# Mutations in a minibinder designed against a bacterial LuxR family regulator

A phenylalanine is the only aromatic residue in this site on a bacterial LuxR family transcriptional regulator. It belongs to a set of strands that also display aliphatic residues and threonines, with loops at their edges. The binding partner considered here is an 87-residue minibinder.

Target sequence: MKALLGTLLLAAAVPAAAGPAPASPLLGSWSVDLTRLPIPPEARPKSVTITYSDAGAGKWRADVVVMRPDGSKDHAESVYPLDGTSVPVTGNFEADTTAARLPEANVMIMALAKGGIPASTRIYAVAPDGKTMTETAVYFRDGQPVMRTNYFTRVK

Starting binder sequence: MSLLKKLILLFAVYAYKNKKEFAKLVYTFDEDGREIEFEFKNGSFEIIGKKNYLKADLDGKKIEVEYKTEEEFDEKLKELIEFFKKQ

This is the structural model for those sequences.
Amino acid sequence: MKALLGTLLLAAAVPAAAGPAPASPLLGSWSVDLTRLPIPPEARPKSVTITYSDAGAGKWRADVVVMRPDGSKDHAESVYPLDGTSVPVTGNFEADTTAARLPEANVMIMALAKGGIPASTRIYAVAPDGKTMTETAVYFRDGQPVMRTNYFTRVK
Amino acid sequence: MSLLKKLILLFAVYAYKNKKEFAKLVYTFDEDGREIEFEFKNGSFEIIGKKNYLKADLDGKKIEVEYKTEEEFDEKLKELIEFFKKQ
């Protein structure tokens, strides 16, 4: 649970300068495919849901809800601009700041840090069908980098 | 592994191993590639990967090379990642 939670919770264009970001297929709610998580079934959460929403003023809101095997929930949230400016994250065990940009309409890079030190860097990419999303996360275990990909299906 | 994933892996390993304090993510995109820049409070990391081209500034150490193939580019990134992992 904690290791999985850490990997899930834990960031140019010339086109972005002219106006509001175009509609993004990342917006909406996403549920993780638990069967593809690289952890033993008994350690898996009951669910992981990520919601990206438009928070106005050129900002997005991210809500990550993890339901543990015992039914308790962890809820990480942040409101961030899409220009890479670092902002606080609340409710995330592994990080206290996030920074994000969309290099493409369907791709977001999110850099998560704790105490100013990089905790994880994540790439979210929505497939052309708009119904599947991958999260490729780089984080550190015992001082060594680990890269893993998690798979999400759109809820709405 | 996509170019974006490779550049992010290099960034993450470099920043972690060199204890960089993150300040801002800067990212641009053009027709032929990706430019990724990360600002630190205690140094700088810039990397531009475009097709078969790598330009980097790692705390003032500058690298600029053009590769003939994607395979050569992949090997160079792997070498840099391994180098920083061992520091």

All structures and binding changes described here are computational predictions, not experimental observations.

The binder's first helix initially lies across target I109, T121, I123 and V138 and reaches the phenylalanine, F140. The following binder loop runs past target G116, G84 and R101. Each variant carries script-chosen binder mutations and is compared with the parent sequence, meaning the best design up to that point.

## 1. K24→R and L25→I

Binder K24 grazes target D83, G84 and T85, while L25 rests on target R101 and I109 and makes a backbone hydrogen bond with G84. The variant ranks level with the parent sequence and is not adopted. I25 keeps these contacts and adds target A99 and A111, and R24 remains peripheral. Both mutations preserve side-chain character, which may explain their tolerance.

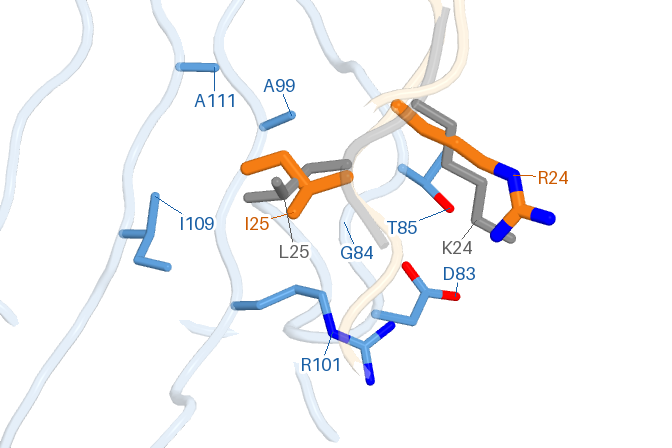
Binder L25→I and K24→R near target G84, R101 and I109, with old side chains in gray, new ones in orange and target residues in blue. Dashes in these pictures mark polar contacts in a single prediction; the discussion ignores those that don't recur across predictions.

## 2. Y16→H and L25→M

Binder Y16 lies against target F140 and G143, and L25 against R101 and I109. This pair is predicted to diminish binding sharply, and no reliable complex emerges. Histidine offers F140 a smaller, more polar ring, and methionine is more flexible than leucine; either could be responsible.

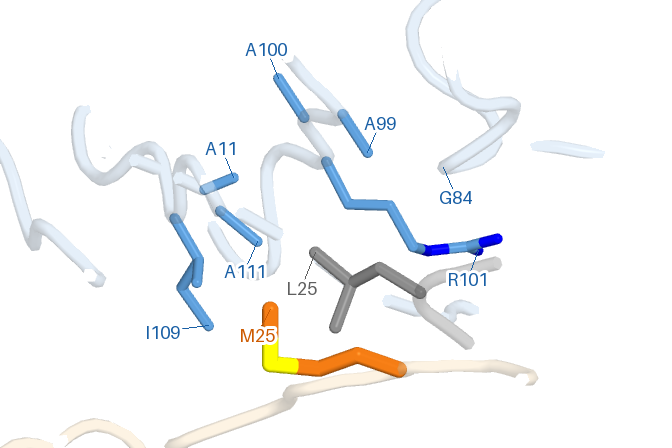
L25→M near target R101, I109 and A111, with the variant laid onto the parent's pose.

## 3. E21→K and L25→I

Binder E21 sits against target G116, and L25 again contacts G84, R101 and I109. The variant ranks worse, with its placement uncertain. Because I25 is tolerated in variant 1, suspicion falls on K21, which may sit poorly in a binder loop already rich in lysine.

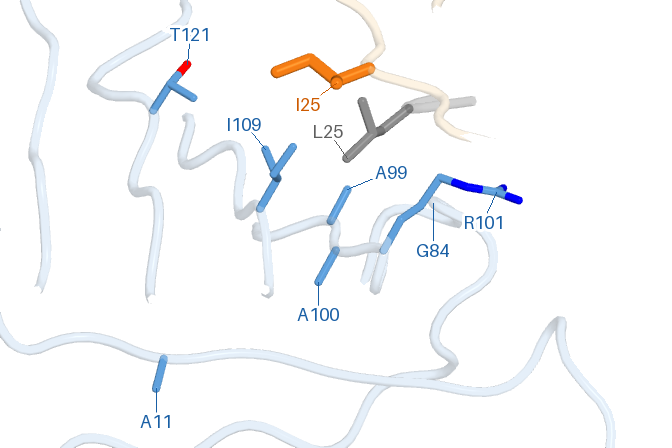
L25→I among target G84, R101 and I109.

## 4. K5→Q, V13→H, Y16→Q and F29→K

Binder K5 contacts target I123 and hydrogen-bonds to T136, V13 meets P145, Y16 covers F140 and G143, and F29 brushes P103 and E104. Together the mutations rank far worse and yield no dependable pose. Polar replacements at binder positions 13 and 16 plausibly weaken the nonpolar contact around target F140 and P145, though neither is tested alone.

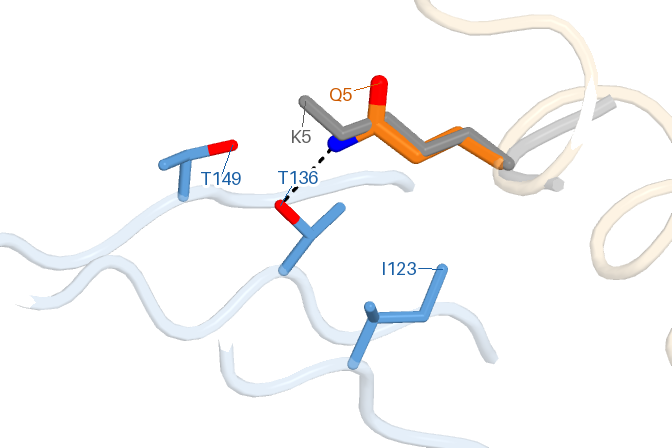
K5→Q beside target I123, T136 and T149.

## 5. L9→E and T28→R

Binder L9 leans on target V138, whereas T28 has no persistent contact. Predicted binding falls steeply, and the binder cannot be placed with confidence. E9 is the likelier cause, since a carboxylate against valine would give up water without gaining a polar partner.

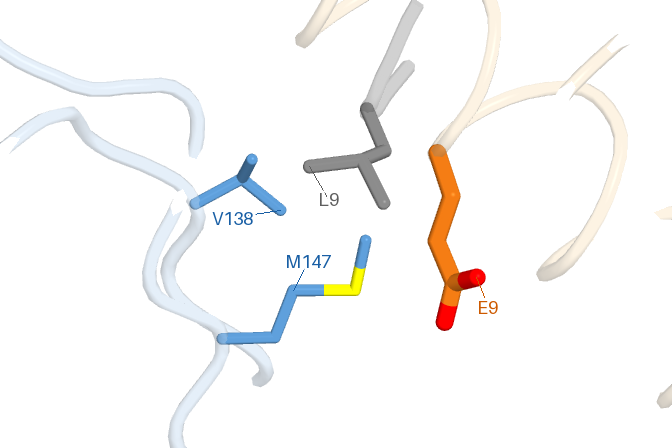
L9→E next to target V138 and M147.

## 6. I8→Q and Y27→F

Binder I8 nestles among target I109, T121 and I123. Binder Y27 lies on target P103 and I109, with its backbone hydrogen-bonded to R101. The variant ranks much worse and lacks a convincing pose. Phenylalanine retains the ring and backbone, so the polar amide of Q8 on a largely hydrophobic patch seems the greater liability.

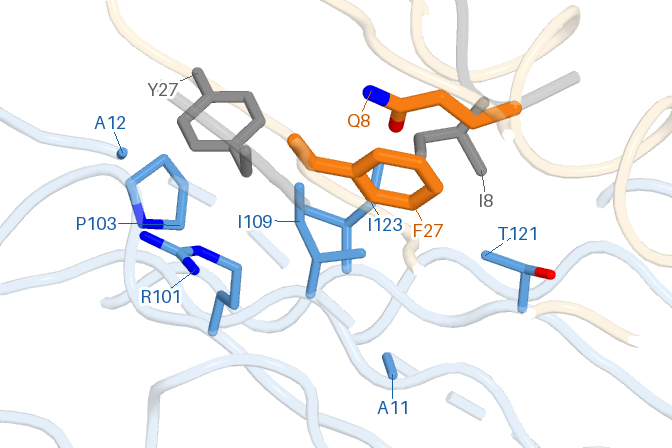
Y27→F and I8→Q near target P103, I109 and I123, with the variant superimposed on the parent's pose.

## 7. A15→S and F29→A

Binder A15 touches target P118, and F29 only skims P103 and E104. These mutations are predicted to boost binding, and the variant becomes the parent sequence. S15 still meets P118, while A29 has no lasting target contact. The large ring at position 29 thus appears dispensable, but the contacts do not explain the gain.

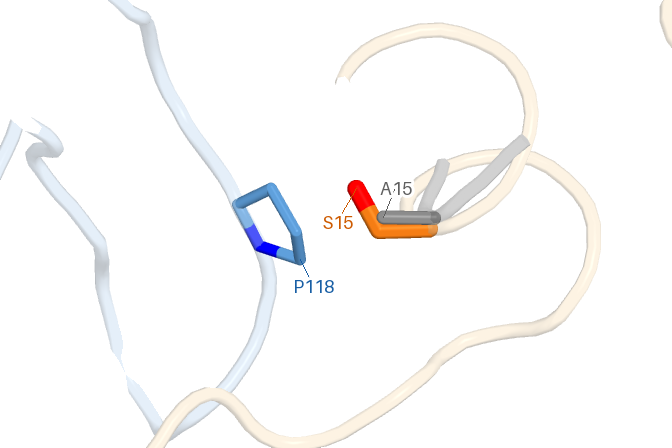
A15→S beside target P118.

## 8. L4→W and S15→Y

Binder L4 contacts target I109 and I123, and S15 abuts P118. The resulting sequence ranks far below its parent, with no trustworthy complex. Both replacements are bulky aromatics, and either might hold the helix away from the target's strands.

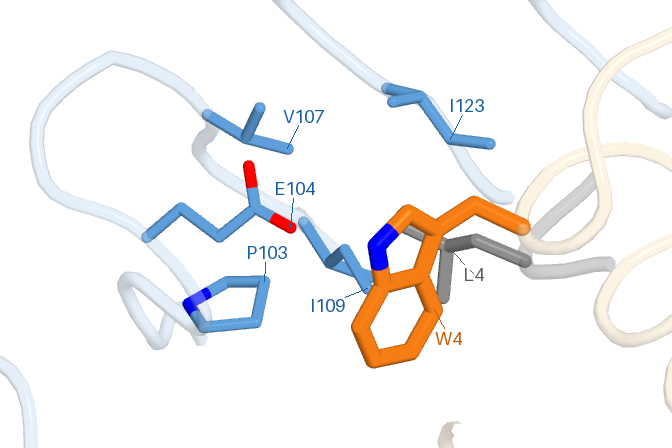
L4→W near target V107, I109 and I123.

## 9. L4→A, I8→R, K17→E and F22→I

Binder L4 and I8 share target I109 and I123, with I8 also reaching T121. Binder K17 hydrogen-bonds to the backbone of target G143, and F22 covers A99 and A111. The combination is predicted to diminish binding greatly, and no pose is well supported. A4 removes hydrophobic surface while R8 brings charge to the same patch, a plausible cause, although the other mutations may contribute.

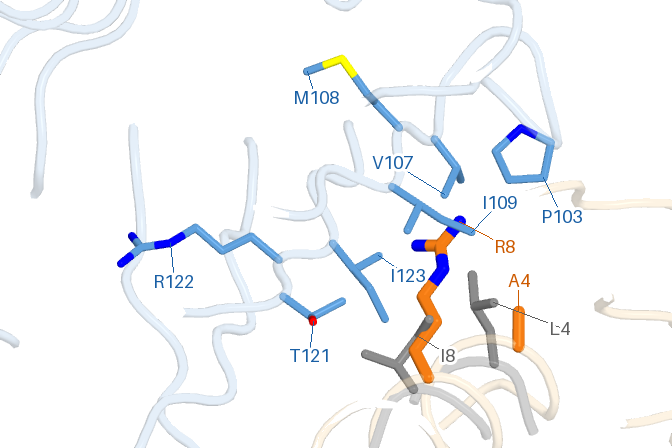
I8→R and L4→A near target I109, T121 and I123, with the variant overlaid on the parent's pose.

## 10. I8→V, E21→A, A23→K and F84→I

Binder I8 contacts target I109, T121 and I123, E21 rests on G116, and A23 lightly touches G84 and S86. Binder F84, in the second helix, has no stable target contact. The variant ranks better and is carried forward as the parent sequence.

V8 retains target T121 and I123, although both it and binder L4 lose I109. New backbone-to-backbone hydrogen bonds join binder A21 to target G116 and binder K23 to target S86. Closer backbone pairing may outweigh the lost packing, but no single mutation can be credited.

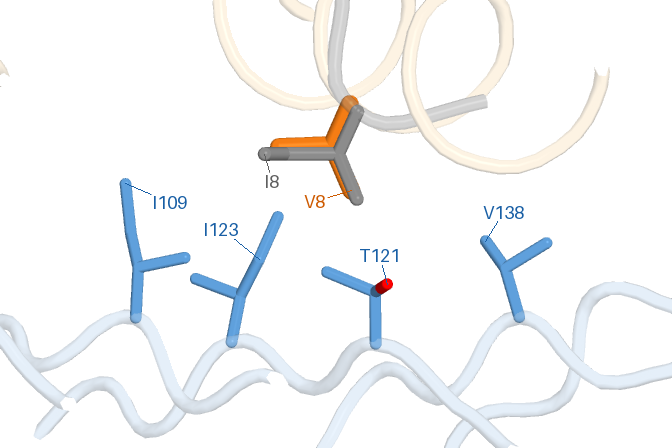
I8→V among target I109, T121, I123 and V138.

## 11. A21→K and R34→K

Binder A21 lies on target G116 and pairs with its backbone, while R34 forms a salt bridge with target E104. A large drop in binding is predicted, with no reliable placement. As in variant 3, lysine at position 21 accompanies a loss, suggesting that it disturbs this close approach. K34 keeps the positive charge but may engage E104 less well than arginine.

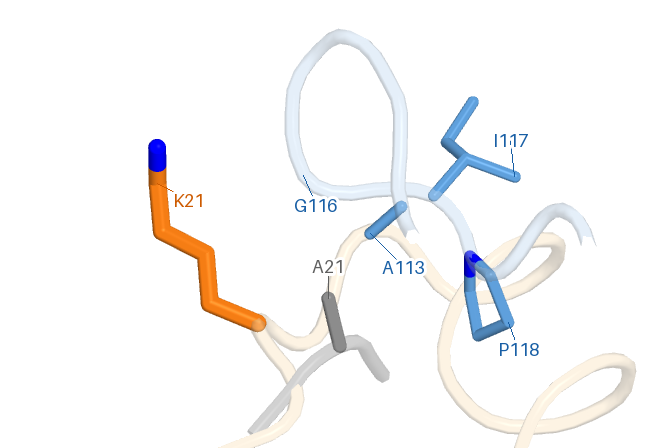
A21→K near target G116, I117 and P118, with the variant laid onto the parent's pose.

## 12. L4→E, F11→P, Y16→F and L25→V

Binder L4 contacts target I123, F11 touches T121, Y16 meets F140 and G143, and L25 spans G84, A100, R101 and I109. This set ranks far worse and gives no credible pose. Proline probably disrupts the binder helix, and E4 places charge against isoleucine. Little can therefore be concluded about the milder F16 and V25.

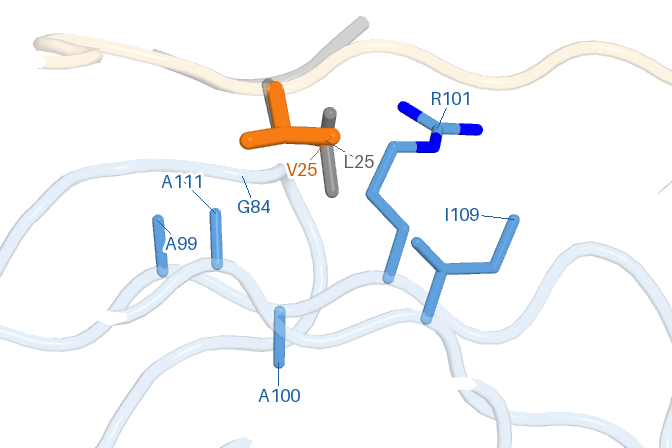
L25→V near target G84, A100, R101 and I109.

## 13. A12→S and F22→V

Binder A12 sits on target V138, and F22 on target A111. The pair is predicted to boost binding, so this variant takes over as the parent sequence. S12 keeps V138 and gains a hydrogen bond to target T121, while V22 still reaches A111. Binder V13 loses a contact with target F140. Serine plausibly suits this spot by offering the threonine a polar partner with little added bulk, though its effect is not separated from that of V22.

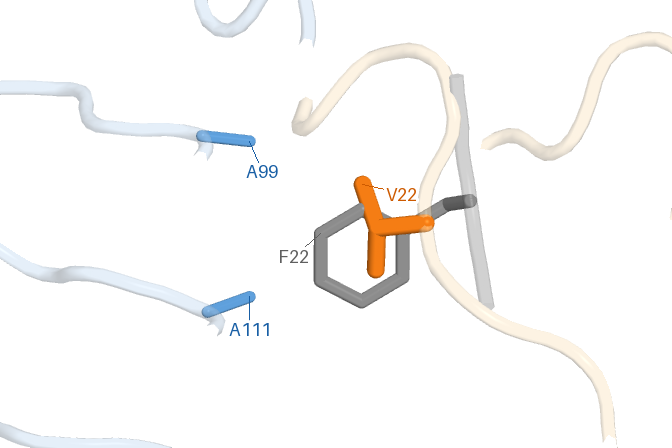
F22→V beside target A99 and A111.

## 14. K19→N and Y27→E

Binder K19 grazes target G116 and P118, while Y27 covers P103 and I109 and hydrogen-bonds to R101 through its backbone. The variant ranks worse. E27 keeps the hydrogen bond and P103 but loses I109, and N19 stays marginal. Elsewhere, binder F11 leaves target T121, while binder K5 and V13 pick up I123 and F140, respectively. Losing the ring's cover of I109 is a likely cost, which the nearby positive charge of R101 does not appear to repay.

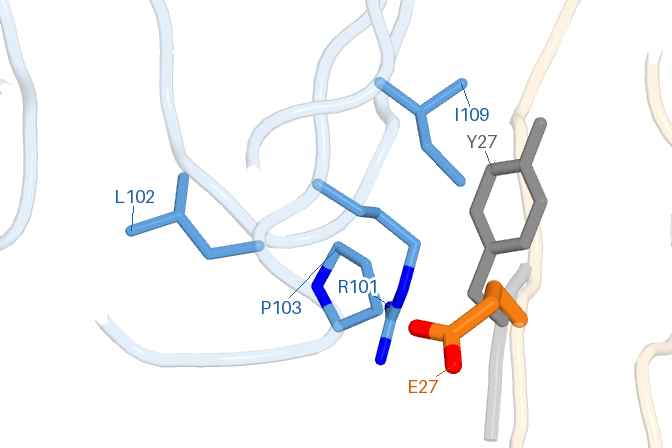
Y27→E near target R101, P103 and I109.

## 15. L9→V, F11→M, L25→E and K85→R

Binder L9 contacts target V138 and M147, F11 meets T121, and L25 lies on G84 and I109. Binder K85 hydrogen-bonds to target Q144 and rests on P145. These changes are predicted to diminish binding severely, leaving the pose unresolved. E25 is the most drastic chemically, putting a carboxylate beside I109, but the shorter V9 could also loosen the helix.

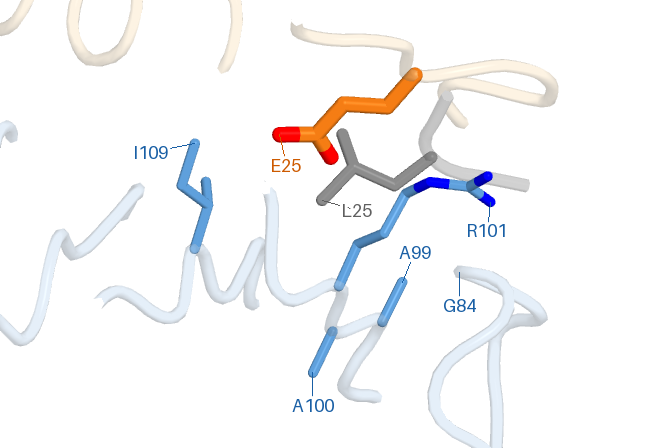
L25→E near target G84, R101 and I109, with the variant superimposed on the parent's pose.

## 16. K19→H and L25→Q

Binder K19 skims target G116 and P118, and L25 contacts I109 while pairing with the G84 backbone. The variant ranks far worse, and the binder shifts on the target.

H19 remains peripheral. Q25 keeps the G84 bond, contacts target R101 and I109, and hydrogen-bonds to the backbones of A99 and I109. Meanwhile binder L4, F11 and S15 lose target I123, T121 and P118, respectively. Satisfying the amide may pull the helix out of position, so added hydrogen bonds need not mean a better interface.

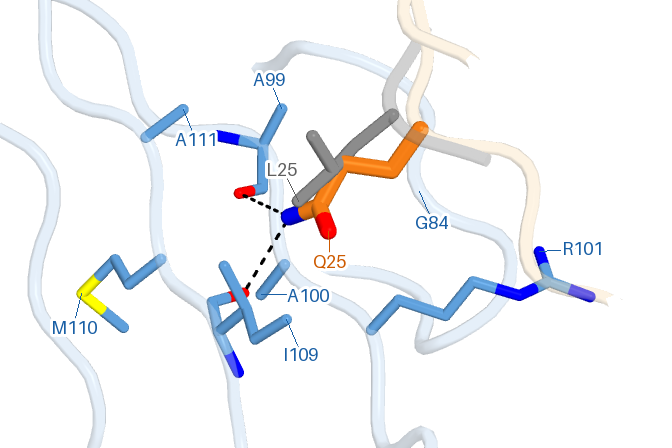
L25→Q among target G84, A99, R101 and I109.

## 17. Y16→D and K24→N

Binder Y16 lies against target F140 and G143, and K24 against D83 and G84. Much weaker binding is predicted, and no pose is dependable. Aspartate cannot reproduce the broad ring contact with F140, in keeping with the losses that accompany H16 and Q16. N24 also removes a positive charge beside target D83.

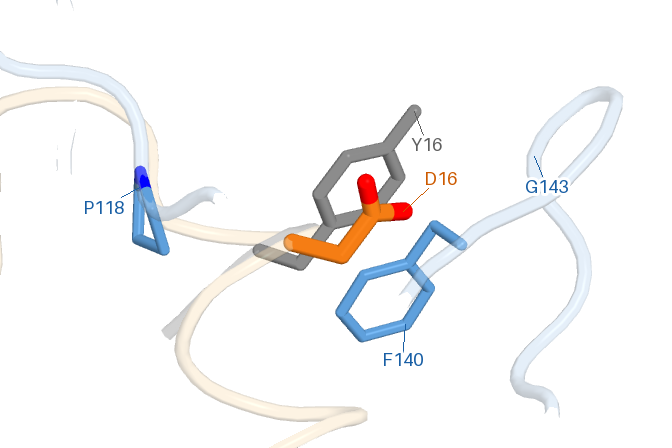
Y16→D near target F140 and G143, with the variant overlaid on the parent's pose.

## 18. Y16→W and K20→Y

Binder Y16 covers target F140 and G143, while K20 brushes G116 and P118. The ranking is essentially unchanged, and the parent sequence stays. W16 preserves the tyrosine's contacts, and Y20 only grazes P118. Binder V13 gains target F140, while binder A21 gains I117 but loses its hydrogen bond with G116. These changes may offset each other, and a large aromatic appears acceptable at position 16.

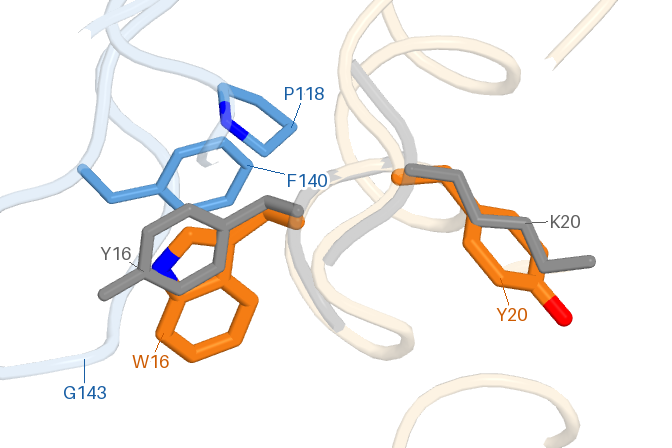
Y16→W and K20→Y near target P118, F140 and G143.

## The final design and what the target favors

Variant 13 is the best design overall, ranking far better than the start with a confidently predicted interface. It carries I8→V, A12→S, A15→S, E21→A, F22→V, A23→K, F29→A and F84→I.

Final binder sequence: MSLLKKLVLLFSVYSYKNKKAVKKLVYTADEDGREIEFEFKNGSFEIIGKKNYLKADLDGKKIEVEYKTEEEFDEKLKELIEFIKKQ

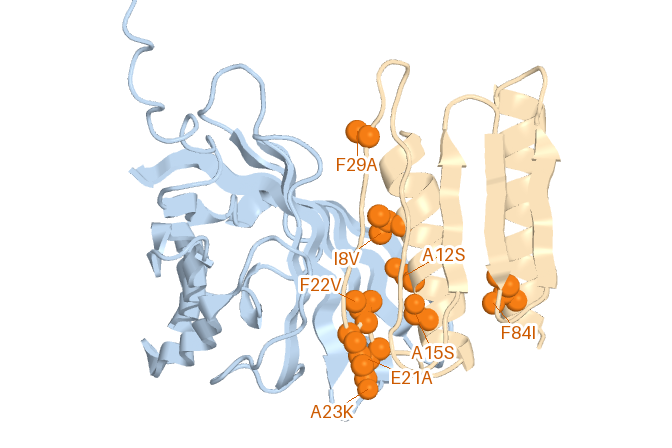
The final complex, with the target in pale blue, the binder in pale orange and side chains that differ from the start as orange spheres.

The predictions favor a helix with aliphatic residues at binder positions 4, 8 and 9, facing target I123, T121, V138 and M147. Small residues suit positions 12 and 15, with S12 able to hydrogen-bond to target T121. Position 16 favors tyrosine or tryptophan against target F140.

In the binder loop, the favored designs make backbone hydrogen bonds from positions 21, 23, 25 and 27 to target G116, S86, G84 and R101, respectively. Alanine fits position 21, valine suffices at 22, and leucine or isoleucine at 25 and tyrosine at 27 cover target I109. Binder R34 and K85 supply polar contacts with target E104 and Q144.

Since every variant combines mutations, individual penalties remain inferences. The predictions argue against charged or amide side chains at binder positions 4, 8, 9 and 25, smaller polar residues at 16, lysine at 21, glutamate at 27, bulky rings at 4 or 15, and proline within the helix.